# Reshaping a nanobody against a Bacteriovoracales outer membrane protein

The target is an outer membrane beta-barrel domain protein from Bacteriovoracales, possibly one domain of it: MKRIIATIATLASAGVMAYGIGQSTHPMAEGKKLVSTEFTGITSDNGGMGVQVRYTQKVNRIFSYDAGLGISGGDRAQRFFVGADYEIYPDYLRQPRFSMKANLERAEEFDTTNTIISMAPTLSKGFNFWGKEAFPYVSMPVGLSLNSDSKSYENTISLNTGINGQLPIKGYRHLNGNLELQVGLKESFTAFVAGVTFPMN

The binder is a 119-residue nanobody that starts as: EVQLLESGGGLVQPGGSLRLSCAASGRDFSDYFMAWFRQAPGKERELVSEIRLFDLTIYADSVKGRFTISRDNSKNTLYLQMNSLKPEDTAVYYCNALGILIFSAYEYWGQGTLVTVSS

Predicted structure:
């Protein structure tokens, strides 16, 4: 029996989140602006479900940024996040897209506030499945979670995998869907994201 | 802050060769991702080739195997060697510089140089 151990939700595992990686793994034209609505959930004990809204802008062929906020039920109240995606190599021939996603998040949980900073190397590749474009990806966010109340910090590691793709519904192909699973490896949670992305331009 | 000046365009017969140059002034090329774009009449501007980190080169499918991008950092000059030219390569070719660092992620364009491939 092998355990993918996202069960480290002990008292020392204050909130650590580095997700939404897939919002930048699909092709975006320079200057593209997107708004995503995302359903999120933590499957660990005392986890919660929530929603978040993300704005993403592709600044040039290499760089995009995002910012957003979310709220959750259960033991997590609210979070604010900003991120930047830097494309080191594009999806080209047989080479997958290789990017680095930097994230900064501030999250409020039971009686405490955590600030999380992370870097997430990410691989993604475009495929055409059954007439639909899809962009599966894998990422390994590594970060630092700082608890403002106890003045303590933890190194965090997770494995995030997911898929971003054009919705396969006639009349809605200008929208993207996203599914992401985060598996906590160190001082992190198992979580999921399911979202829809709307172009603003 | 950086100025790009293309040269080397002209009229050439199908199957011929041209070498485009792009000289930069104001800033060192090592701070920028360099690329060549082209725009044929009535068409959208398209990426022809670019140099990424570690001097990795990317080519559009339509020019792969025929064009070679290179740069000389000591001369602050970008080159595009175009071989086996086809009428479909007729376009205005633009040099492009994109800042590598996030706080210098400005994009600069040259004025362009015309390449015409025709009998």
């Amino acid at each position: 029996m092998k355990r993918i151990i996202a069960t480290i939700a002990t008292l020392a595992s204050a909130g650590v989140m580095a997700y939404g990686i897939g919002q930048s793994t699909h092709p975006m034209a320079e200057g593209k602006k997107l708004v995503s609505t995302e359903f999120t959930g933590i499957t660990s004990d005392n986890g919660g479900m929530g929603v978040q809204v993300r704005y993403t802008q592709k600044v040039n062929r290499i760089f995009s940024y995002d910012a957003g906020l979310g709220i959750s039920g259960g033991d997590r109240a609210q979070r604010f996040f900003v991120g930047a995606d830097y494309e080191i190599y594009p999806d080209y021939l047989r080479q997958p897209r290789f990017s680095m996603k930097a994230n900064l998040e501030r999250a409020e949980e039971f009686d405490t506030t955590n600030t999380i900073i992370s870097m997430a190397p990410t691989l993604s590749k475009g495929f055409n499945f059954w007439g639909k474009e899809a962009f599966p990806y894998v990422s390994m966010p590594v970060g630092l979670s700082l608890n403002s109340d106890s003045k303590s910090y933890e190194n965090t590691i997770s494995l995030n995998t997911g898929i971003n793709g054009q919705l396969p519904i006639k009349g809605y192909r200008h929208l993207n869907g996203n599914l992401e699973l985060q598996v906590g490896l160190k001082e992190s949670f198992t979580a999921f994201v399911a979202g829809v992305t709307f172009p603003m331009n | 802050e950086v100025q790009l000046l293309e040269s080397g365009g002209g009229l050439v017969q199908p199957g011929g060769s041209l070498r485009l140059s792009c000289a930069a002034s104001g800033r060192d090329f090592s701070d920028y991702f360099m690329a060549w774009f082209r725009q044929a009449p009535g068409k959208e501007r398209e990426l022809v080739s670019e140099i990424r980190l570690f001097d990795l080169t990317i080519y559009a499918d339509s020019v792969k195997g025929r064009f070679t991008i290179s740069r000389d950092n000591s001369k602050n000059t970008l080159y595009l060697q175009m071989n086996s030219l086809k009428p479909e390569d007729t376009a205005v070719y633009y040099c492009n510089a994109l800042g590598i660092l996030i706080f210098s992620a400005y994009e600069y364009w040259g004025q362009g140089t015309l390449v015409t491939v025709s009998s």

Numbering is sequential along each chain, rather than by an antibody scheme. All structures and binding outcomes here come from calculation, not experiment.

The target site includes strand residues N60, F63 and Y86 through Y89, plus loop residues E30, R61, I62, P90, Y92, L93 and Q95. Initially, the binder's E50, N96 and E107 surround target R61, its CDR2 loop lies along E87 through Y92, and its CDR3 reaches F63 and Y86. Each round is compared with the parent sequence, the best design so far.

## Round 1: F33L, E50D, I58L

With F33L in CDR1 and E50D and I58L in CDR2, predicted affinity is lower. Binder F33 rests against target I62 and Y86, whereas the smaller leucine reaches only I62. D50 keeps the salt bridge to target R61, and L58 still meets P90 and Y92.

Elsewhere, binder K64 gains contact with Y92, but hydrogen bonds to the backbone of target E87 and Y86 disappear. These losses may outweigh the gain, and the parent stays.

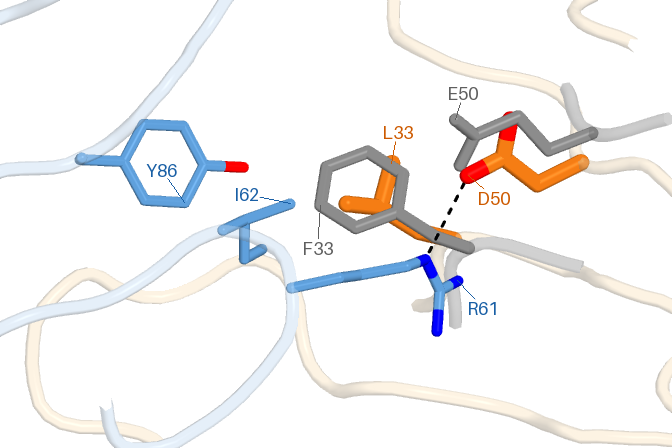
F33L and E50D near target R61, I62 and Y86, with old side chains gray, new ones orange and target residues blue. Only one of the repeated predictions is pictured each time, with dashes for its possible hydrogen bonds; the text goes by what most predictions agree on, which may be fewer bonds.

## Round 2: I58M, Y59S, I102W

The combination of I58M, Y59S and I102W is strongly disfavored by the calculation. Binder M58 still lies against target P90 and Y92, and S59 preserves the backbone hydrogen bond to Y92. In CDR3, W102 keeps isoleucine's contact with target F63 and adds A84. The contacts do not explain the drop, and all three mutations are discarded.

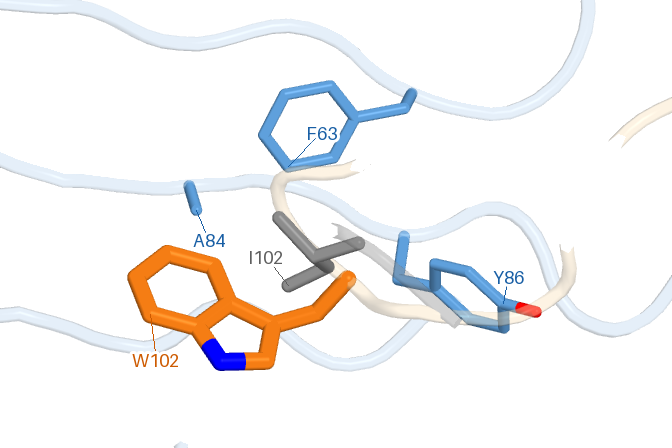
I102W with target F63, A84 and Y86.

## Round 3: I58V, I100V, I102F

The variant carrying I58V, I100V and I102F is inferior by the score. Binder V58 retains target P90 and Y92. V100 trades a backbone hydrogen bond to target Y86 for packing against I62 and Y86, while F102 leaves F63 and bonds to Y86 through its backbone. Binder F33 and F103 also gain contacts. No clear cause emerges from this reshuffling, and the parent is unchanged.

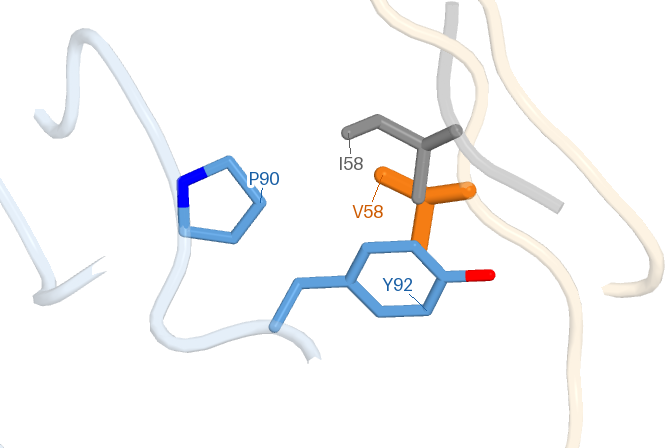
I58V beside target P90 and Y92.

## Round 4: L53W, L56F, I58T

Three CDR2 mutations, L53W, L56F and I58T, are together predicted to be advantageous. Binder L53 only grazes target I88 and Y89, but tryptophan settles against I88. F56 extends leucine's contact with Y89 to P90, Y92 and Q95. The smaller T58 keeps Y92 and releases P90, and binder R52 loses I62.

Broad aromatic faces plausibly suit this patch of proline and tyrosine rings, though no mutation is tested alone. All three are carried forward.

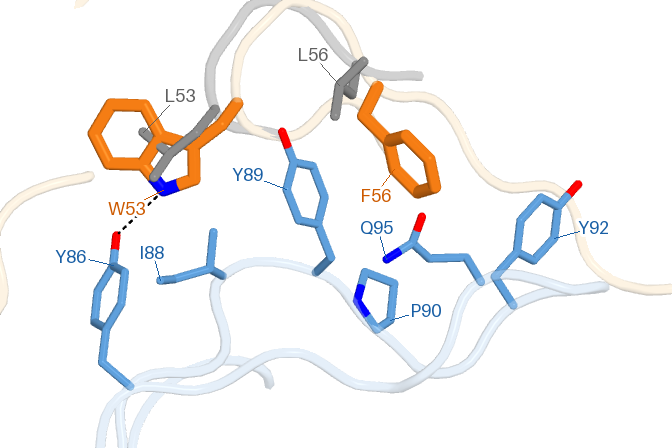
L56F and L53W with target Y86, I88, Y89, P90, Y92 and Q95.

## Round 5: I100Y, I102L, A105L

Changing CDR3 with I100Y, I102L and A105L has a strongly negative predicted effect. In the parent, binder I100 makes a backbone hydrogen bond to target Y86, I102 contacts F63, and A105 brushes N60. The variant cannot be placed reliably on the target. Added bulk at 100 and 105 might crowd the loop, but that is conjecture. The parent stands.

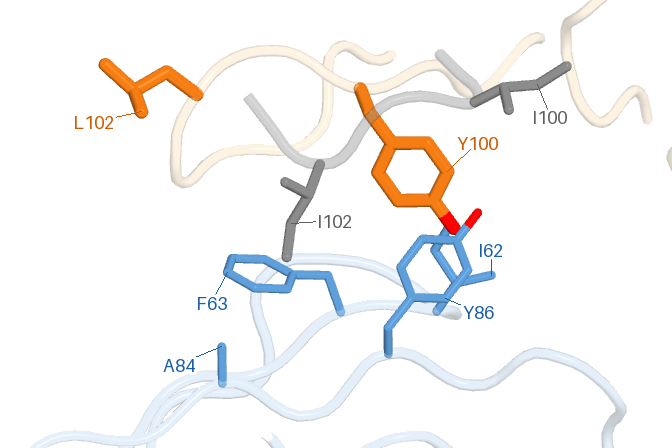
I100Y and I102L overlaid on the parent's pose, near target I62, F63, A84 and Y86.

## Round 6: E50T, T57L, L98F

Predicted affinity falls with E50T, T57L and L98F, and the binder adopts a different pose. Neutral T50 loses the salt bridge to target R61, and position 57 loses its faint contact with Y92. Binder L98 sits against target N60, R61 and I62, whereas F98 lands on L93 and R94. Removing a charge partner while enlarging another neighbor of R61 may dislodge the binder. None is kept.

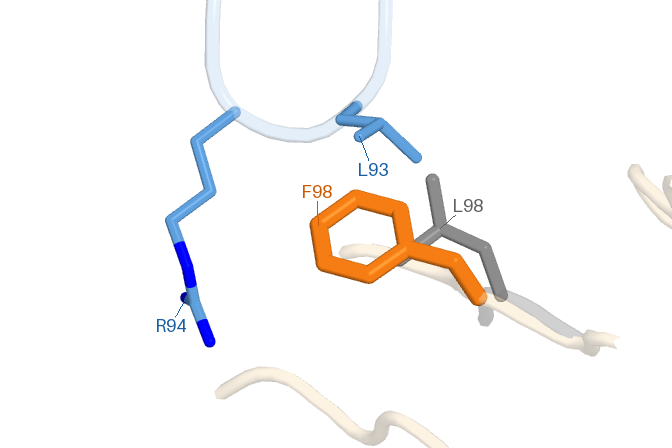
L98F near target L93 and R94, with the parent laid onto the new pose.

## Round 7: N96Y, L98F, E107L

The CDR3 set N96Y, L98F and E107L is predicted to be highly damaging. All three parent residues engage target R61: N96 by a hydrogen bond, L98 by packing and E107 by a salt bridge. The variant has no dependable pose, perhaps because bulky, largely hydrophobic replacements make poor surroundings for a charged arginine. The parent is retained.

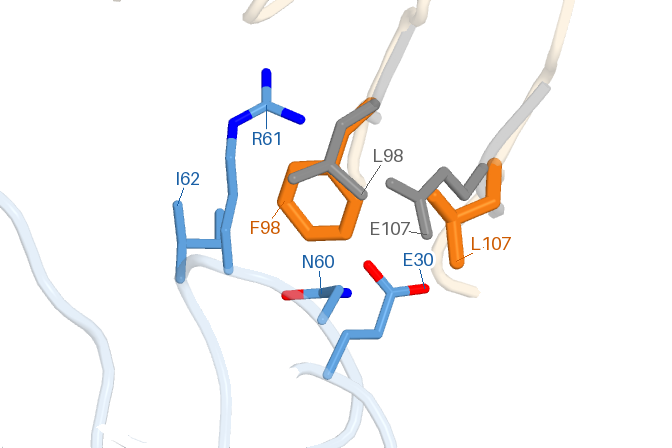
L98F and E107L superimposed on the parent's pose, with target E30, N60, R61 and I62.

## Round 8: W53N, T58I, I102L

With W53N, T58I and I102L, the design is far inferior by the score. The parent residues contact target I88, Y92 and F63 respectively, but the variant's placement is uncertain. Small, polar asparagine would offer I88 little of tryptophan's surface. Isoleucine at 58 was compatible with the starting pose, so suspicion leans toward the other two mutations. The set is dropped.

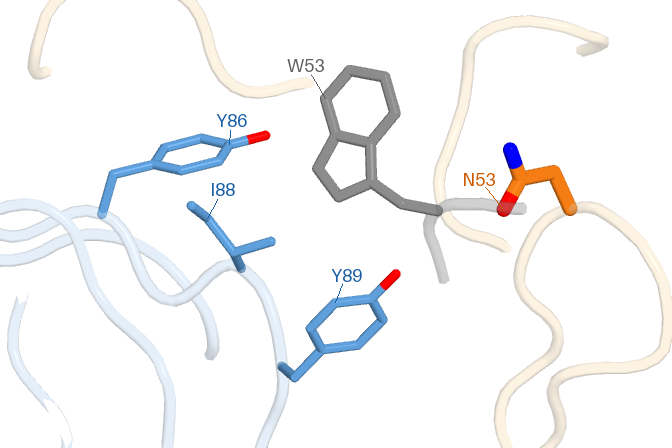
W53N modelled on the parent's pose, beside target Y86, I88 and Y89.

## Round 9: F33L, A35L, F54L

Introducing F33L, A35L and F54L makes predicted affinity much lower. In the parent, binder F33 leans on target I62, while A35 and F54 only skim R61 and Y89. No reliable complex emerges. Leucine at 35 might crowd R61, and F33L has now appeared in two disfavored sets, though never alone. The parent remains.

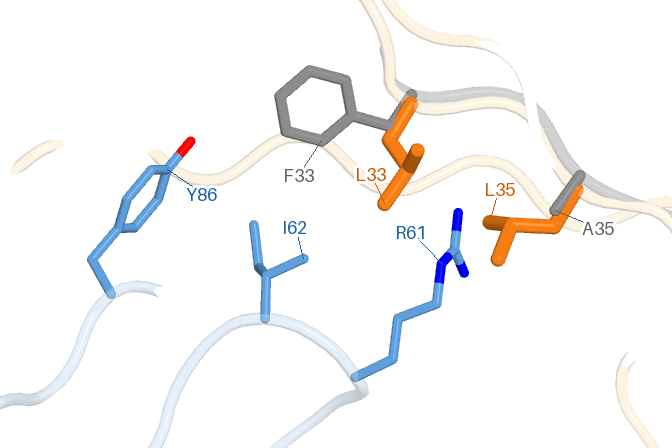
F33L and A35L placed on the parent's pose, near target R61, I62 and Y86.

## Round 10: D31L, L101R, E107D

The predicted effect of D31L, L101R and E107D is positive. Binder position 31 makes no lasting target contact either way. Unlike leucine, R101 engages target Y86, through a backbone hydrogen bond. The shorter D107 gives up the salt bridge to target R61 but also escapes the like charge of E30.

Binder F33 gains I88, W53 bonds to Y89 through its backbone, and I100 gains I62. Meanwhile, L98 loses N60, I102 loses F63, and I100 loses its bond to Y86. The benefit may come from this overall reseating, and the variant becomes the parent sequence.

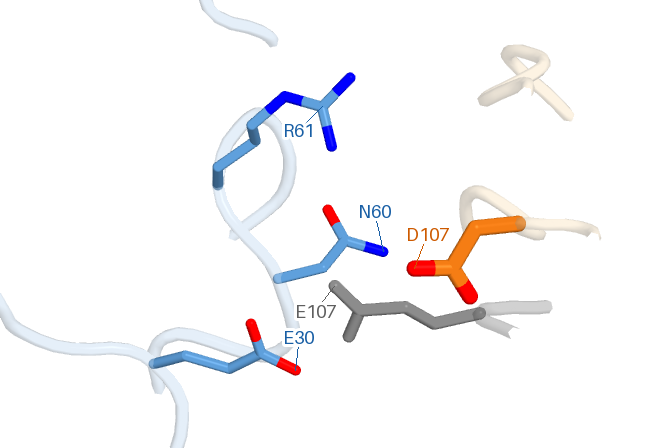
E107D with target E30, N60 and R61.

## Round 11: L98V, F103G, S104G

Trimming CDR3 with L98V, F103G and S104G is favored by the calculation. Binder V98 keeps target I62 but releases R61. G103 sheds phenylalanine's packing against F63, Y65, V82 and A84, yet both 103 and 104 keep their backbone hydrogen bonds to Y86.

Binder F33 gains a backbone bond to R61, R52 regains I62, and D107 bonds to N60, while A105 loses N60 and I62. Glycine's flexibility may let the loop fit more comfortably along the target strand. All three join the parent.

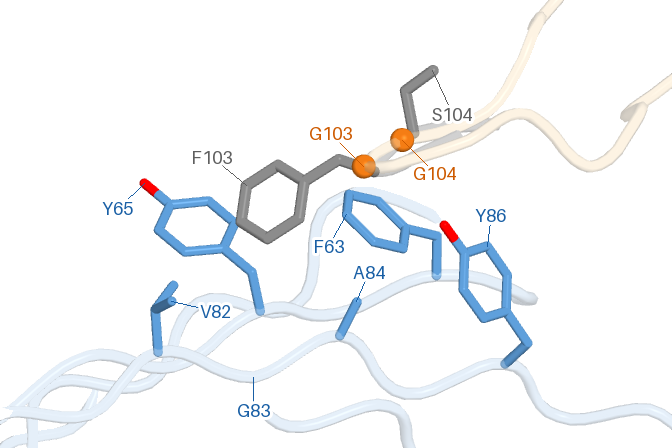
F103G and S104G with target F63, Y65, V82, G83, A84 and Y86.

## Round 12: T58L, R101Y, D107E

The calculation disfavors T58L, R101Y and D107E. Binder L58 still touches target Y92, and Y101 keeps the backbone bond to Y86. E107, however, loses aspartate's hydrogen bond to target N60 and remains near the negative E30, without recovering its old salt bridge. Binder F33 also loses its bond to R61. These missing bonds could explain the decline, and the parent stays.

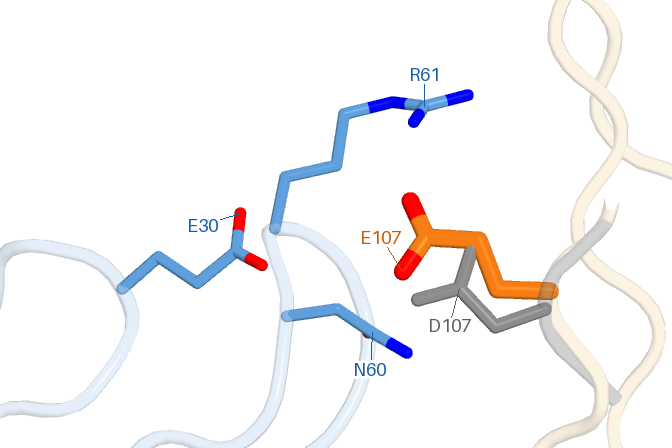
D107E near target E30, N60 and R61.

## Round 13: E50Y, I100T, A105P

Together, E50Y, I100T and A105P are predicted to be severely damaging. The parent uses E50 to pair with target R61, I100 to pack against Y86, and A105 to meet F63. The variant has no trustworthy pose. Tyrosine removes a charge, threonine offers less hydrophobic surface, and proline restricts the backbone, so any could contribute. None is adopted.

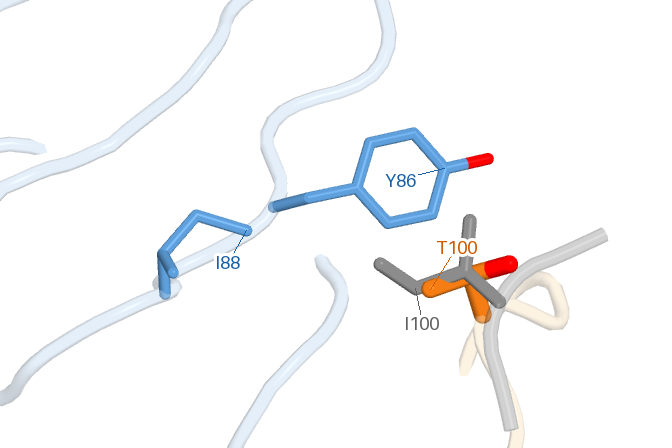
I100T overlaid on the parent's pose, beside target Y86 and I88.

## Round 14: F33I, E50W, F56I

Predicted affinity drops sharply with F33I, E50W and F56I, and the binder's position is unresolved. The mutations remove the ring against target I62 and I88, the acid paired with R61, and the ring spanning Y89, P90, Y92 and Q95. Losing all three probably leaves too little to anchor the binder. The parent is kept.

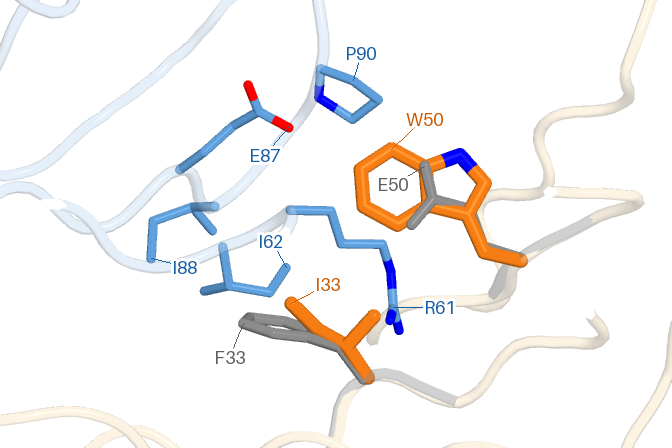
F33I and E50W set on the parent's pose, with target R61, I62, E87, I88 and P90.

## Round 15: T58R, I100V, G104R

The variant with T58R, I100V and G104R is markedly inferior by the score. Binder R58 adds target P90 to Y92, V100 still meets Y86, and R104 keeps the backbone bond to Y86. Binder R52, however, loses I62 and Y89. Two extra arginines might disturb the fit, but the contacts only partly explain so large a fall. The parent is unchanged.

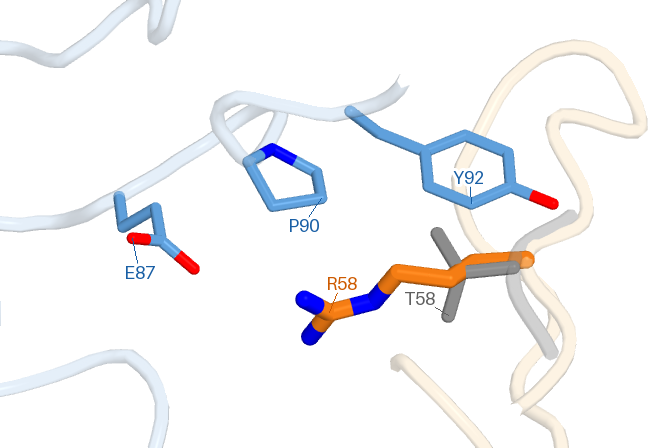
T58R with target E87, P90 and Y92.

## The resulting design

The best design comes from round 11, has a confidently modelled interface, and is far superior to the start by the score. It carries D31L, L53W, L56F, I58T, L98V, L101R, F103G, S104G and E107D.

Its sequence is: EVQLLESGGGLVQPGGSLRLSCAASGRDFSLYFMAWFRQAPGKERELVSEIRWFDFTTYADSVKGRFTISRDNSKNTLYLQMNSLKPEDTAVYYCNAVGIRIGGAYDYWGQGTLVTVSS

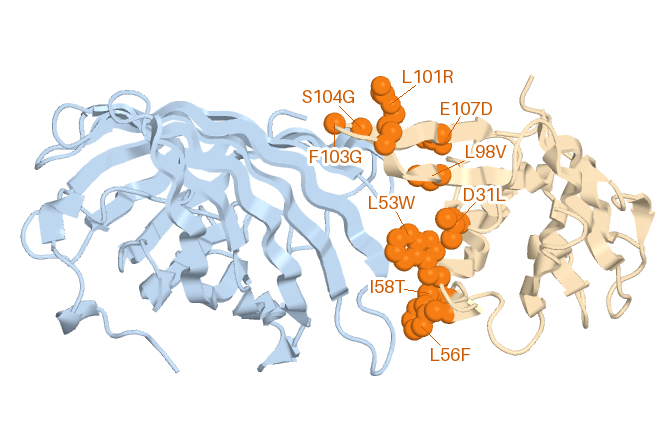
The final complex, with the target pale blue, the binder pale orange and side chains that differ from the start as orange spheres.

## What this target wants

The predictions favor aromatic binder residues on the target's hydrophobic patches: F33 against I62 and I88, W53 against I88, and F56 across Y89 through Q95. Binder T58 and the backbone of Y59 meet Y92, while R52 forms a salt bridge with E87 and hydrogen bonds to the backbone of E87 and I88.

Around target R61, they favor acidic E50 and polar N96, with a compact V98 against neighboring I62. In CDR3, the preferred arrangement packs I100 against target Y86 and A105 against F63, bonds the backbone of 101, 103 and 104 to Y86, and places a short acid at 107 beside N60. Glycine suits 103 and 104 in this setting.

The calculations argue against sets that neutralize E50, crowd R61, strip away the aromatic rings at 33, 53 or 56, or add arginines at 58 and 104. Because mutations always come in groups, these preferences are best read as predictions about combinations.